# Shaping a nanobody against a DUF4437 domain-containing protein

A leucine on a strand of the target, a DUF4437 domain-containing protein, is the landmark of this binding site. The starting nanobody surrounds its side chain with aliphatic and aromatic groups and forms a hydrogen bond to its backbone. All structures and binding outcomes described here are computational estimates, and none has been measured.

Target sequence: MASRSQDLTPLASKESMTKTGVKITYLWGSLEEGEFRGALLKFPPGVSAALSSKANTLHAVLIKGKIAYQTQSSLKALKPGSYFGSNGLHAHQLSFNDDDESFIYVRSDGEFDIILNPKP

Starting nanobody: QVQLVESGGGLVQAGGSLRLSCAASGFTFSYKLMAWYRQAPGKEREWVAAINPSGSDTKYADSVKGRFTISRDNAKNTVYLQMNSLKPEDTAVYYCYVIVSEEYWGQGTQVTVSA

Predicted starting complex, target first:
């Protein structure tokens, strides 16, 4: 993960579980409104998700796993190294492979939510 | 093994309607994003529509918005494409599409719209 934490003051690293079963590990940054944070998201296999962003800037990189991503103009197969993002309110539609956990790194300056289907 | 089987294609007059079906098996259908693509003679395959697992979020290519409706029945493992106000430029082979661990395509169903 290039350039995480190099420009930031001391960071709290936290692992947490969303109520939907996605593990979020905050790697650097601040959860204050408008400040950037970096997080690693771990998704179970065989689910789908809506990643709903309220951030001015959200950037995401697929680290591990194969996923389907719905763009405005296609359904794309993403592989490790693939990137997606948004500016402002946006819901990212994803479905995850049936075989293994998938990891997504997210950098954002605002709040985002994850809704899995099926719910745990 | 993943299978996608399209049906419902045929010959129709311009302005007419057709309903395509795609029966899916070999994966957890209710958890997957599904899409329709089409390929006209001599052209590249192009995206037509997509639907999320619950059916609550649908997306369409600009060329079909307002005329086509994607839907799904998770109890029957089937995705549909209702095609209304058909035009000769809608003539193509229509393919059902899913990404599970890999990309999977159906064999396609021919839609022919005569003037």
């Amino acid at each position: 993960m290039a350039s995480r934490s190099q420009d930031l003051t001391p960071l709290a690293s936290k692992e947490s579980m969303t109520k939907t079963g996605v593990k979020i590990t905050y790697l650097w940054g601040s959860l204050e409104e408008g400040e950037f944070r970096g997080a690693l998201l771990k998704f179970p296999p065989g689910v789908s998700a809506a990643l709903s962003s309220k951030a001015n800037t959200l950037h995401a990189v697929l680290i591990k796993g194969k996923i389907a991503y719905q763009t405005q103009s296609s359904l794309k197969a993403l592989k490790p190294g693939s990137y997606f993002g948004s500016n402002g309110l946006h819901a990212h539609q994803l479905s995850f492979n049936d075989d293994d956990e998938s990891f997504i790194y997210v950098r954002s300056d605002g709040e985002f939510d994850i809704i899995l289907n099926p719910k745990p | 093994q993943v299978q996608l089987v399209e049906s419902g294609g045929g010959l129709v007059q311009a302005g007419g309607s057709l309903r395509l079906s795609c029966a899916a098996s070999g994966f957890t259908f209710s958890y997957k994003l599904m899409a329709w693509y089409r390929q006209a003679p001599g052209k590249e395959r192009e995206w037509v529509a997509a639907i999320n697992p619950s059916g609550s979020d649908t997306k369409y290519a600009d060329s079909v918005k307002g005329r086509f409706t994607i839907s799904r029945d998770n109890a029957k493992n089937t995705v549909y494409l209702q095609m209304n106000s058909l035009k000769p430029e809608d003539t193509a082979v229509y393919y059902c599409y899913v990404i599970v661990s890999e990309e999977y395509w159906g064999q396609g169903t021919q839609v022919t719209v005569s003037a």

Residues are numbered sequentially along each chain, with no antibody numbering scheme. The landmark is target Leu75, whose side chain or backbone meets binder Leu33, Ala35, Tyr37, Tyr97 and Ile99. The site also includes target Gln70 and Gln93, both on strands, and a loop whose Asp98 forms a salt bridge with binder Lys32. Each mutant is made from and compared with the best design so far, called the reference.

## 1. K59N

After K59N, the binder is predicted to hold the target more loosely than the reference does. Lys59, in CDR2, lies against target Gln70 and Gln72. Asparagine is shorter and may not reach them, although the mutant complex is too uncertain to show its contacts. Lysine stays.

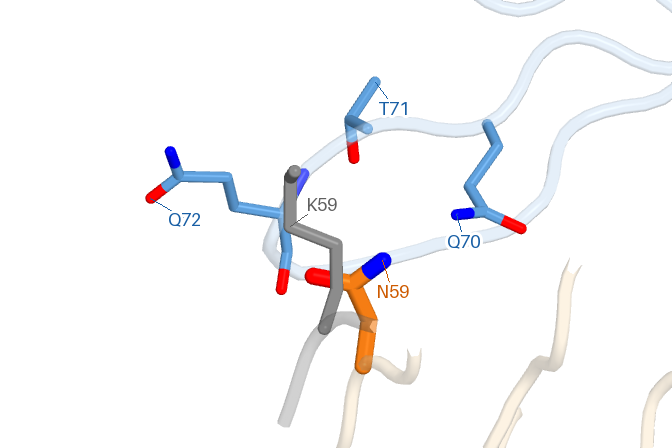
K59N, with the old side chain in gray, the new one in orange, and target Gln70, Thr71 and Gln72 in blue. Here and below, any dashes link polar atoms that lie close in one sampled model; the description keeps to bonds found in a majority of the models.

## 2. Y31K

Relative to the reference, Y31K weakens the computed association. Tyr31, in CDR1, rests on target Gly46 and Pro118, loop residues well suited to a flat ring. A flexible, charged lysine probably covers them poorly, but no reliable model of the mutant emerges, and it is set aside.

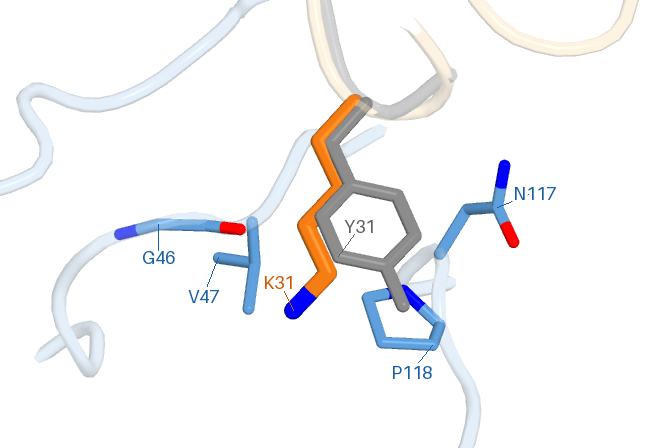
Y31K, laid onto the reference pose, beside target Gly46, Val47, Asn117 and Pro118.

## 3. L33N

In the L33N mutant, predicted binding is weaker than in the reference. Leu33 of CDR1 occupies the middle of the site, touching target Ala68, Gln70, Leu75, Gln93, Leu94 and Ser95. Asparagine has a similar size, but burying its amide is costly without hydrogen-bond partners. This explanation is an inference, since the mutant cannot be placed with confidence.

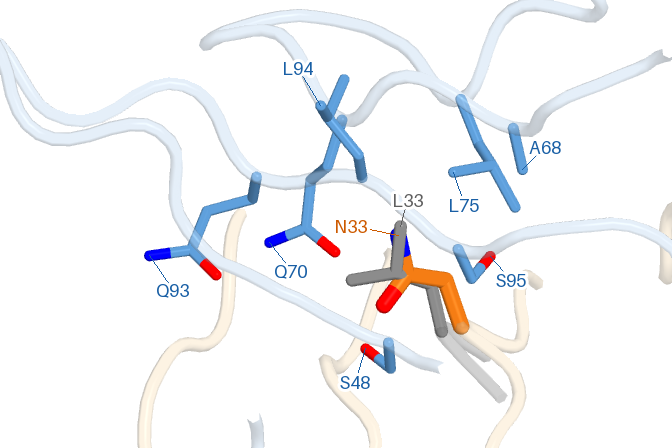
L33N among target Ser48, Ala68, Gln70, Leu75, Gln93, Leu94 and Ser95.

## 4. L33S

Taken on its own, L33S is predicted to disfavor binding. Serine is both polar and small, so it would probably leave a gap where leucine spans target Leu75 and the strand carrying Leu94. Its own contacts are unresolved, and leucine is kept.

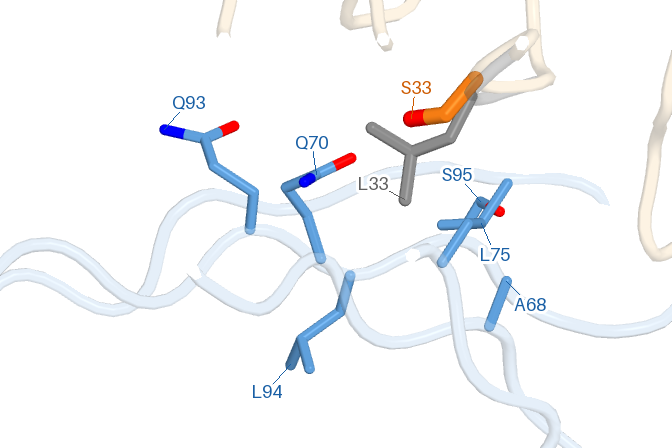
L33S, overlaid on the reference pose, with target Ala68, Gln70, Leu75 and Gln93 to Ser95.

## 5. Y31L

After Y31L, the modelled grip on the target is looser than that of the reference. Leucine retains hydrophobic character but lacks the ring that meets target Gly46 and Pro118. No dependable binding geometry results, which suggests that hydrophobicity alone cannot replace tyrosine in this design.

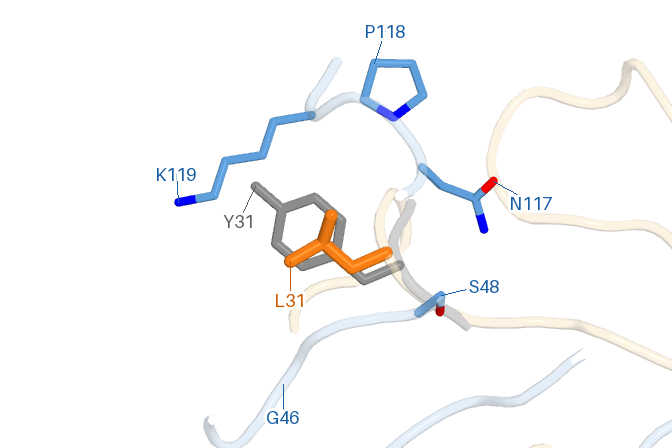
L31 side chain of Y31L near target Gly46, Ser48, Asn117, Pro118 and Lys119.

## 6. N52R

Compared with the reference, N52R weakens the predicted association. Asn52, in CDR2, only grazes target Gln93. A light contact need not mean spare room, and the long, charged arginine may be hard to accommodate. Its placement remains uncertain, and asparagine is retained.

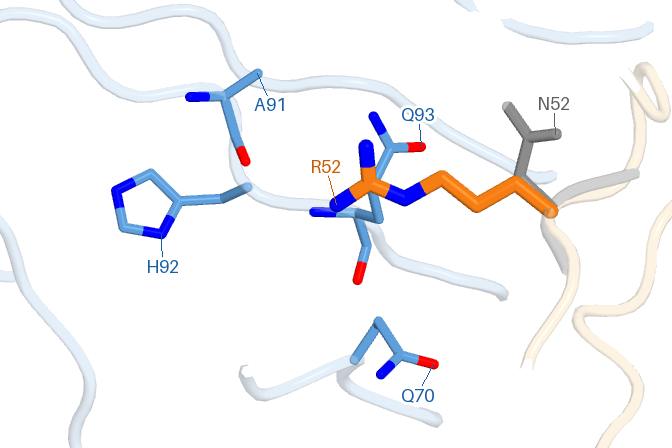
N52R, laid onto the reference pose, with target Gln70, Ala91, His92 and Gln93.

## 7. E103R

In the E103R mutant, binding is expected to be weaker than in the reference. Glu103 of CDR3 leans on target Ala77 and makes no salt bridge to the target. The substitution reverses the charge and adds bulk, but without a trustworthy mutant structure the contacts do not explain the loss.

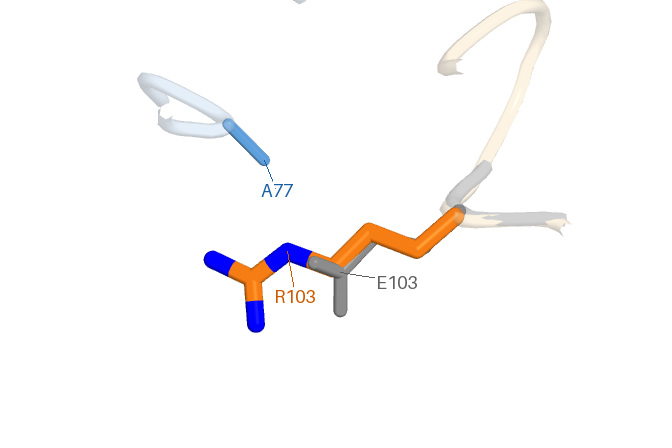
E103R, overlaid on the reference pose, next to target Ala77.

## 8. A50W

By itself, A50W appears to disfavor binding in the prediction. Ala50, in CDR2, just reaches target Gln70. If a methyl group already touches the target, an indole ring probably crowds it. The mutant finds no well-defined docking position and is dropped.

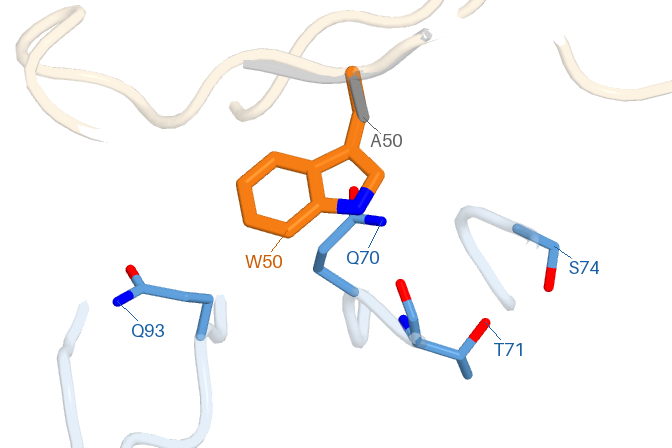
A50W, laid onto the reference pose, with target Gln70, Thr71, Ser74 and Gln93.

## 9. L33V

After L33V, the binder is computed to hold on less tightly than the reference. Valine is hydrophobic, but it is shorter than leucine and branches closer to the backbone. It may fall short of the target surface around Ala68 and Leu75, though the model is too doubtful to confirm this.

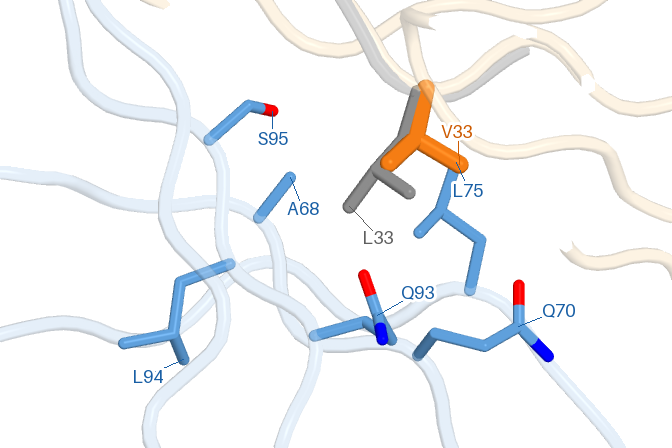
L33V, superposed on the reference pose, with target Ala68, Gln70, Leu75 and Gln93 to Ser95.

## 10. Y31D

Relative to the reference, Y31D weakens the modelled association. Aspartate offers target Gly46 and Pro118 a small charged group in place of a broad ring, and the resulting complex is poorly defined. Positive, aliphatic and negative replacements all lose ground, suggesting that the starting design benefits from the shape of tyrosine.

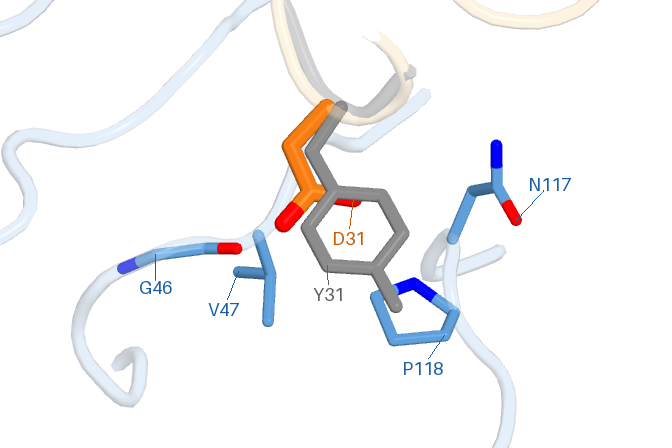
Y31D, overlaid on the reference pose, beside target Gly46, Val47, Asn117 and Pro118.

## 11. T28I

In the T28I mutant, the predicted interaction is weaker than in the reference. Thr28 of CDR1 brushes target Asp98. Isoleucine removes a hydroxyl group that may suit this acidic neighbor, but the original contact is faint and the mutant's arrangement is unclear, so the explanation is tentative.

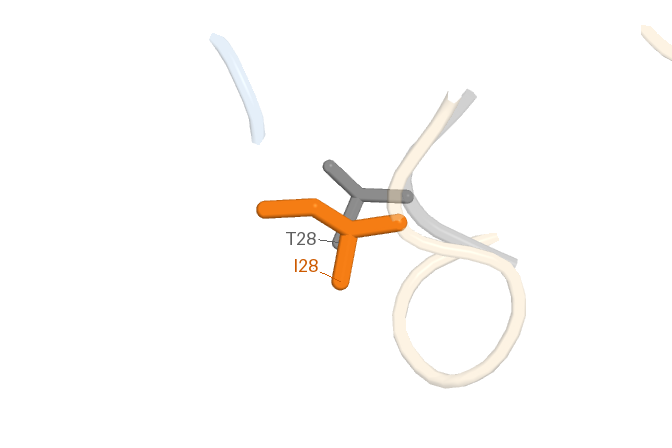
T28I, with no target residue close enough to be drawn.

## 12. L33M

Taken alone, L33M is computed to disfavor binding. Methionine is nonpolar but longer and more flexible than leucine, and it gives no convincing fit to the patch around target Leu75. With asparagine, serine and valine also faring worse, the position seems to need the particular shape of leucine as well as its hydrophobicity.

The reference is still the starting nanobody. Because even peripheral substitutions unsettle its modelled complex, these losses may partly reflect a fragile starting prediction.

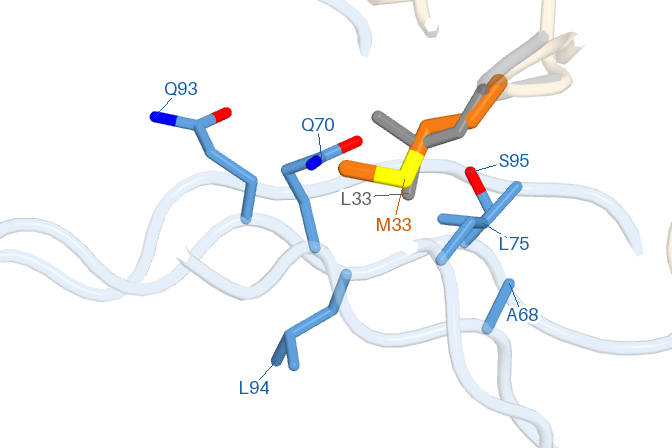
L33M among target Ala68, Gln70, Leu75, Gln93, Leu94 and Ser95.

## 13. S101N

After S101N, the binder is predicted to hold the target more tightly than the reference does. Ser101, in CDR3, lightly touches target Lys66, Asn97 and Asp99, and asparagine does the same. An amide reaches farther and can both donate and accept hydrogen bonds, which may suit these polar loops, but the contacts show no clear cause. This mutant becomes the reference.

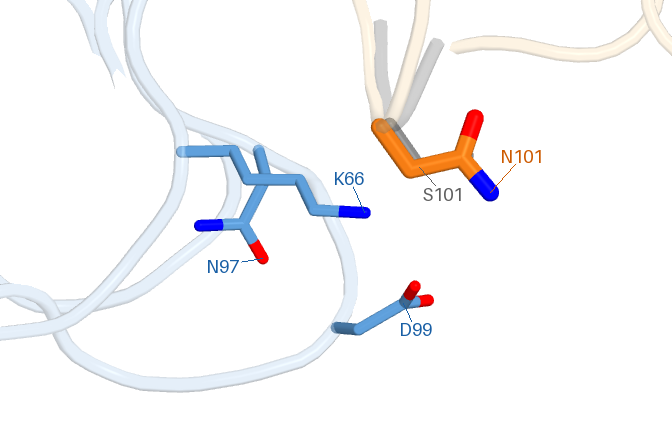
S101N beside target Lys66, Asn97 and Asp99.

## 14. P53A

Relative to the reference, which now carries S101N, P53A greatly strengthens the predicted association. Pro53 of CDR2 presses against target Ser48, whereas alanine only skims Ser48, Asn117 and Pro118.

The new interactions appear elsewhere. Binder Leu33 exchanges its packing against target Ser95 for a hydrogen bond from its own backbone to that residue. Binder Ala50 settles against target Gln70, and binder Asn52 gains a hydrogen bond to target Gln93. Removing the rigid proline ring plausibly lets CDR2 and its neighbors seat better on the strands. P53A is carried forward.

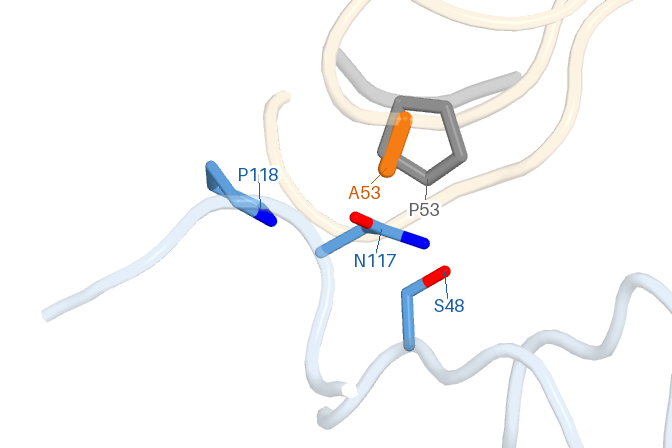
P53A near target Ser48, Asn117 and Pro118.

## 15. I99L

In the I99L mutant, computed binding is weaker than in the S101N+P53A reference. Ile99 of CDR3 covers target Ala68, Leu75, Lys76 and Ala77, while leucine shifts toward Lys66, Ile67 and Ala68.

Binder Leu33 regains packing with target Ser95 but loses it with Ala68 and Tyr69, and binder Thr28 loses a hydrogen bond that it makes to target Asp98 in the reference. New hydrogen bonds, from the backbone of binder Tyr31 to target Ser48 and between the backbones of binder Val100 and target Asp98, evidently do not compensate. The branching of isoleucine seems to keep the packing centered on target Leu75, and Ile99 stays.

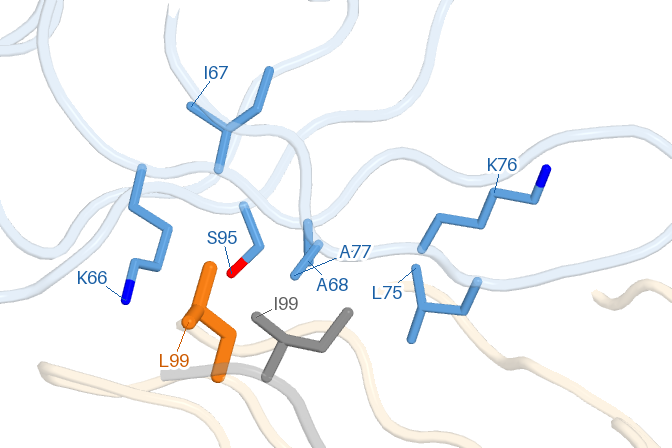
I99L with target Lys66, Ile67, Ala68, Leu75, Lys76, Ala77 and Ser95.

## 16. A50G

Taken on its own, A50G is predicted to favor binding strongly over the reference. Binder Ala50 sits against target Gln70, which glycine scarcely contacts, and binder Tyr31 also loses its packing on target Gly46. No new contact accounts for so large a gain. Removing the methyl group may relieve crowding or let the backbone adjust, and a shortage of space would also fit the result with tryptophan. The substitution is kept.

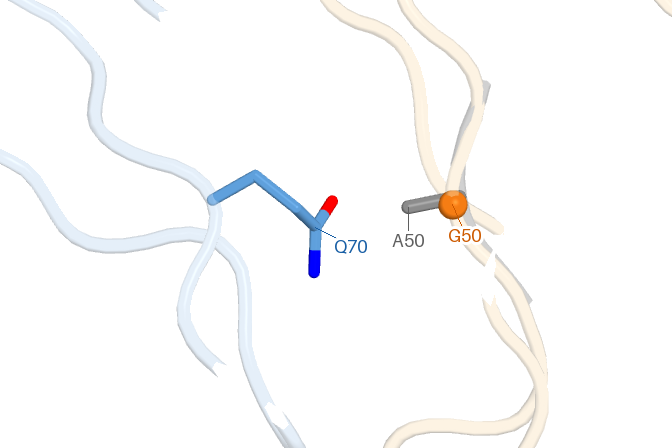
A50G next to target Gln70.

## The resulting design

The best design is S101N+P53A+A50G. It is predicted to bind far better than the starting nanobody, and its interface is modelled with confidence.

Final nanobody: QVQLVESGGGLVQAGGSLRLSCAASGFTFSYKLMAWYRQAPGKEREWVAGINASGSDTKYADSVKGRFTISRDNAKNTVYLQMNSLKPEDTAVYYCYVIVNEEYWGQGTQVTVSA

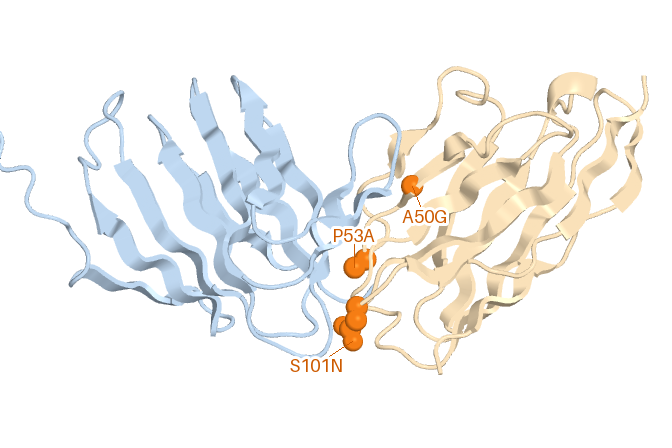
The whole final complex, with the target in pale blue, the binder in pale orange and the S101N+P53A+A50G substitutions as orange spheres.

## What this target wants from a binder

The predictions favor a closely fitted hydrophobic center, with binder Leu33, Ala35, Tyr97 and Ile99 gathered around target Leu75. Shape appears to matter here, since even conservative replacements of Leu33 and Ile99 fare worse. From the framework, binder Tyr37 hydrogen-bonds to the backbone of Leu75, and binder Trp47 covers the target loop from Gln72 to Ser74.

Around this center, the models favor polar partners for the target's acidic loop. In the final complex, binder Lys32 forms a salt bridge with target Asp98 and a hydrogen bond to the backbone of target Phe96. Binder Thr28 hydrogen-bonds to Asp98, and binder Asn101 now does so to the backbone of Asp98 and to target Asp99.

In CDR2, the predictions favor small residues, glycine at 50 and alanine at 53, with binder Asn52 hydrogen-bonding to target Gln93 and binder Lys59 lying on target Gln70. They disfavor bulky side chains at binder positions 50 and 52, asparagine at 59, isoleucine at 28 and arginine at 103. Tyrosine is preferred to every alternative tried at binder position 31, although it is not among the main contacts of the final complex.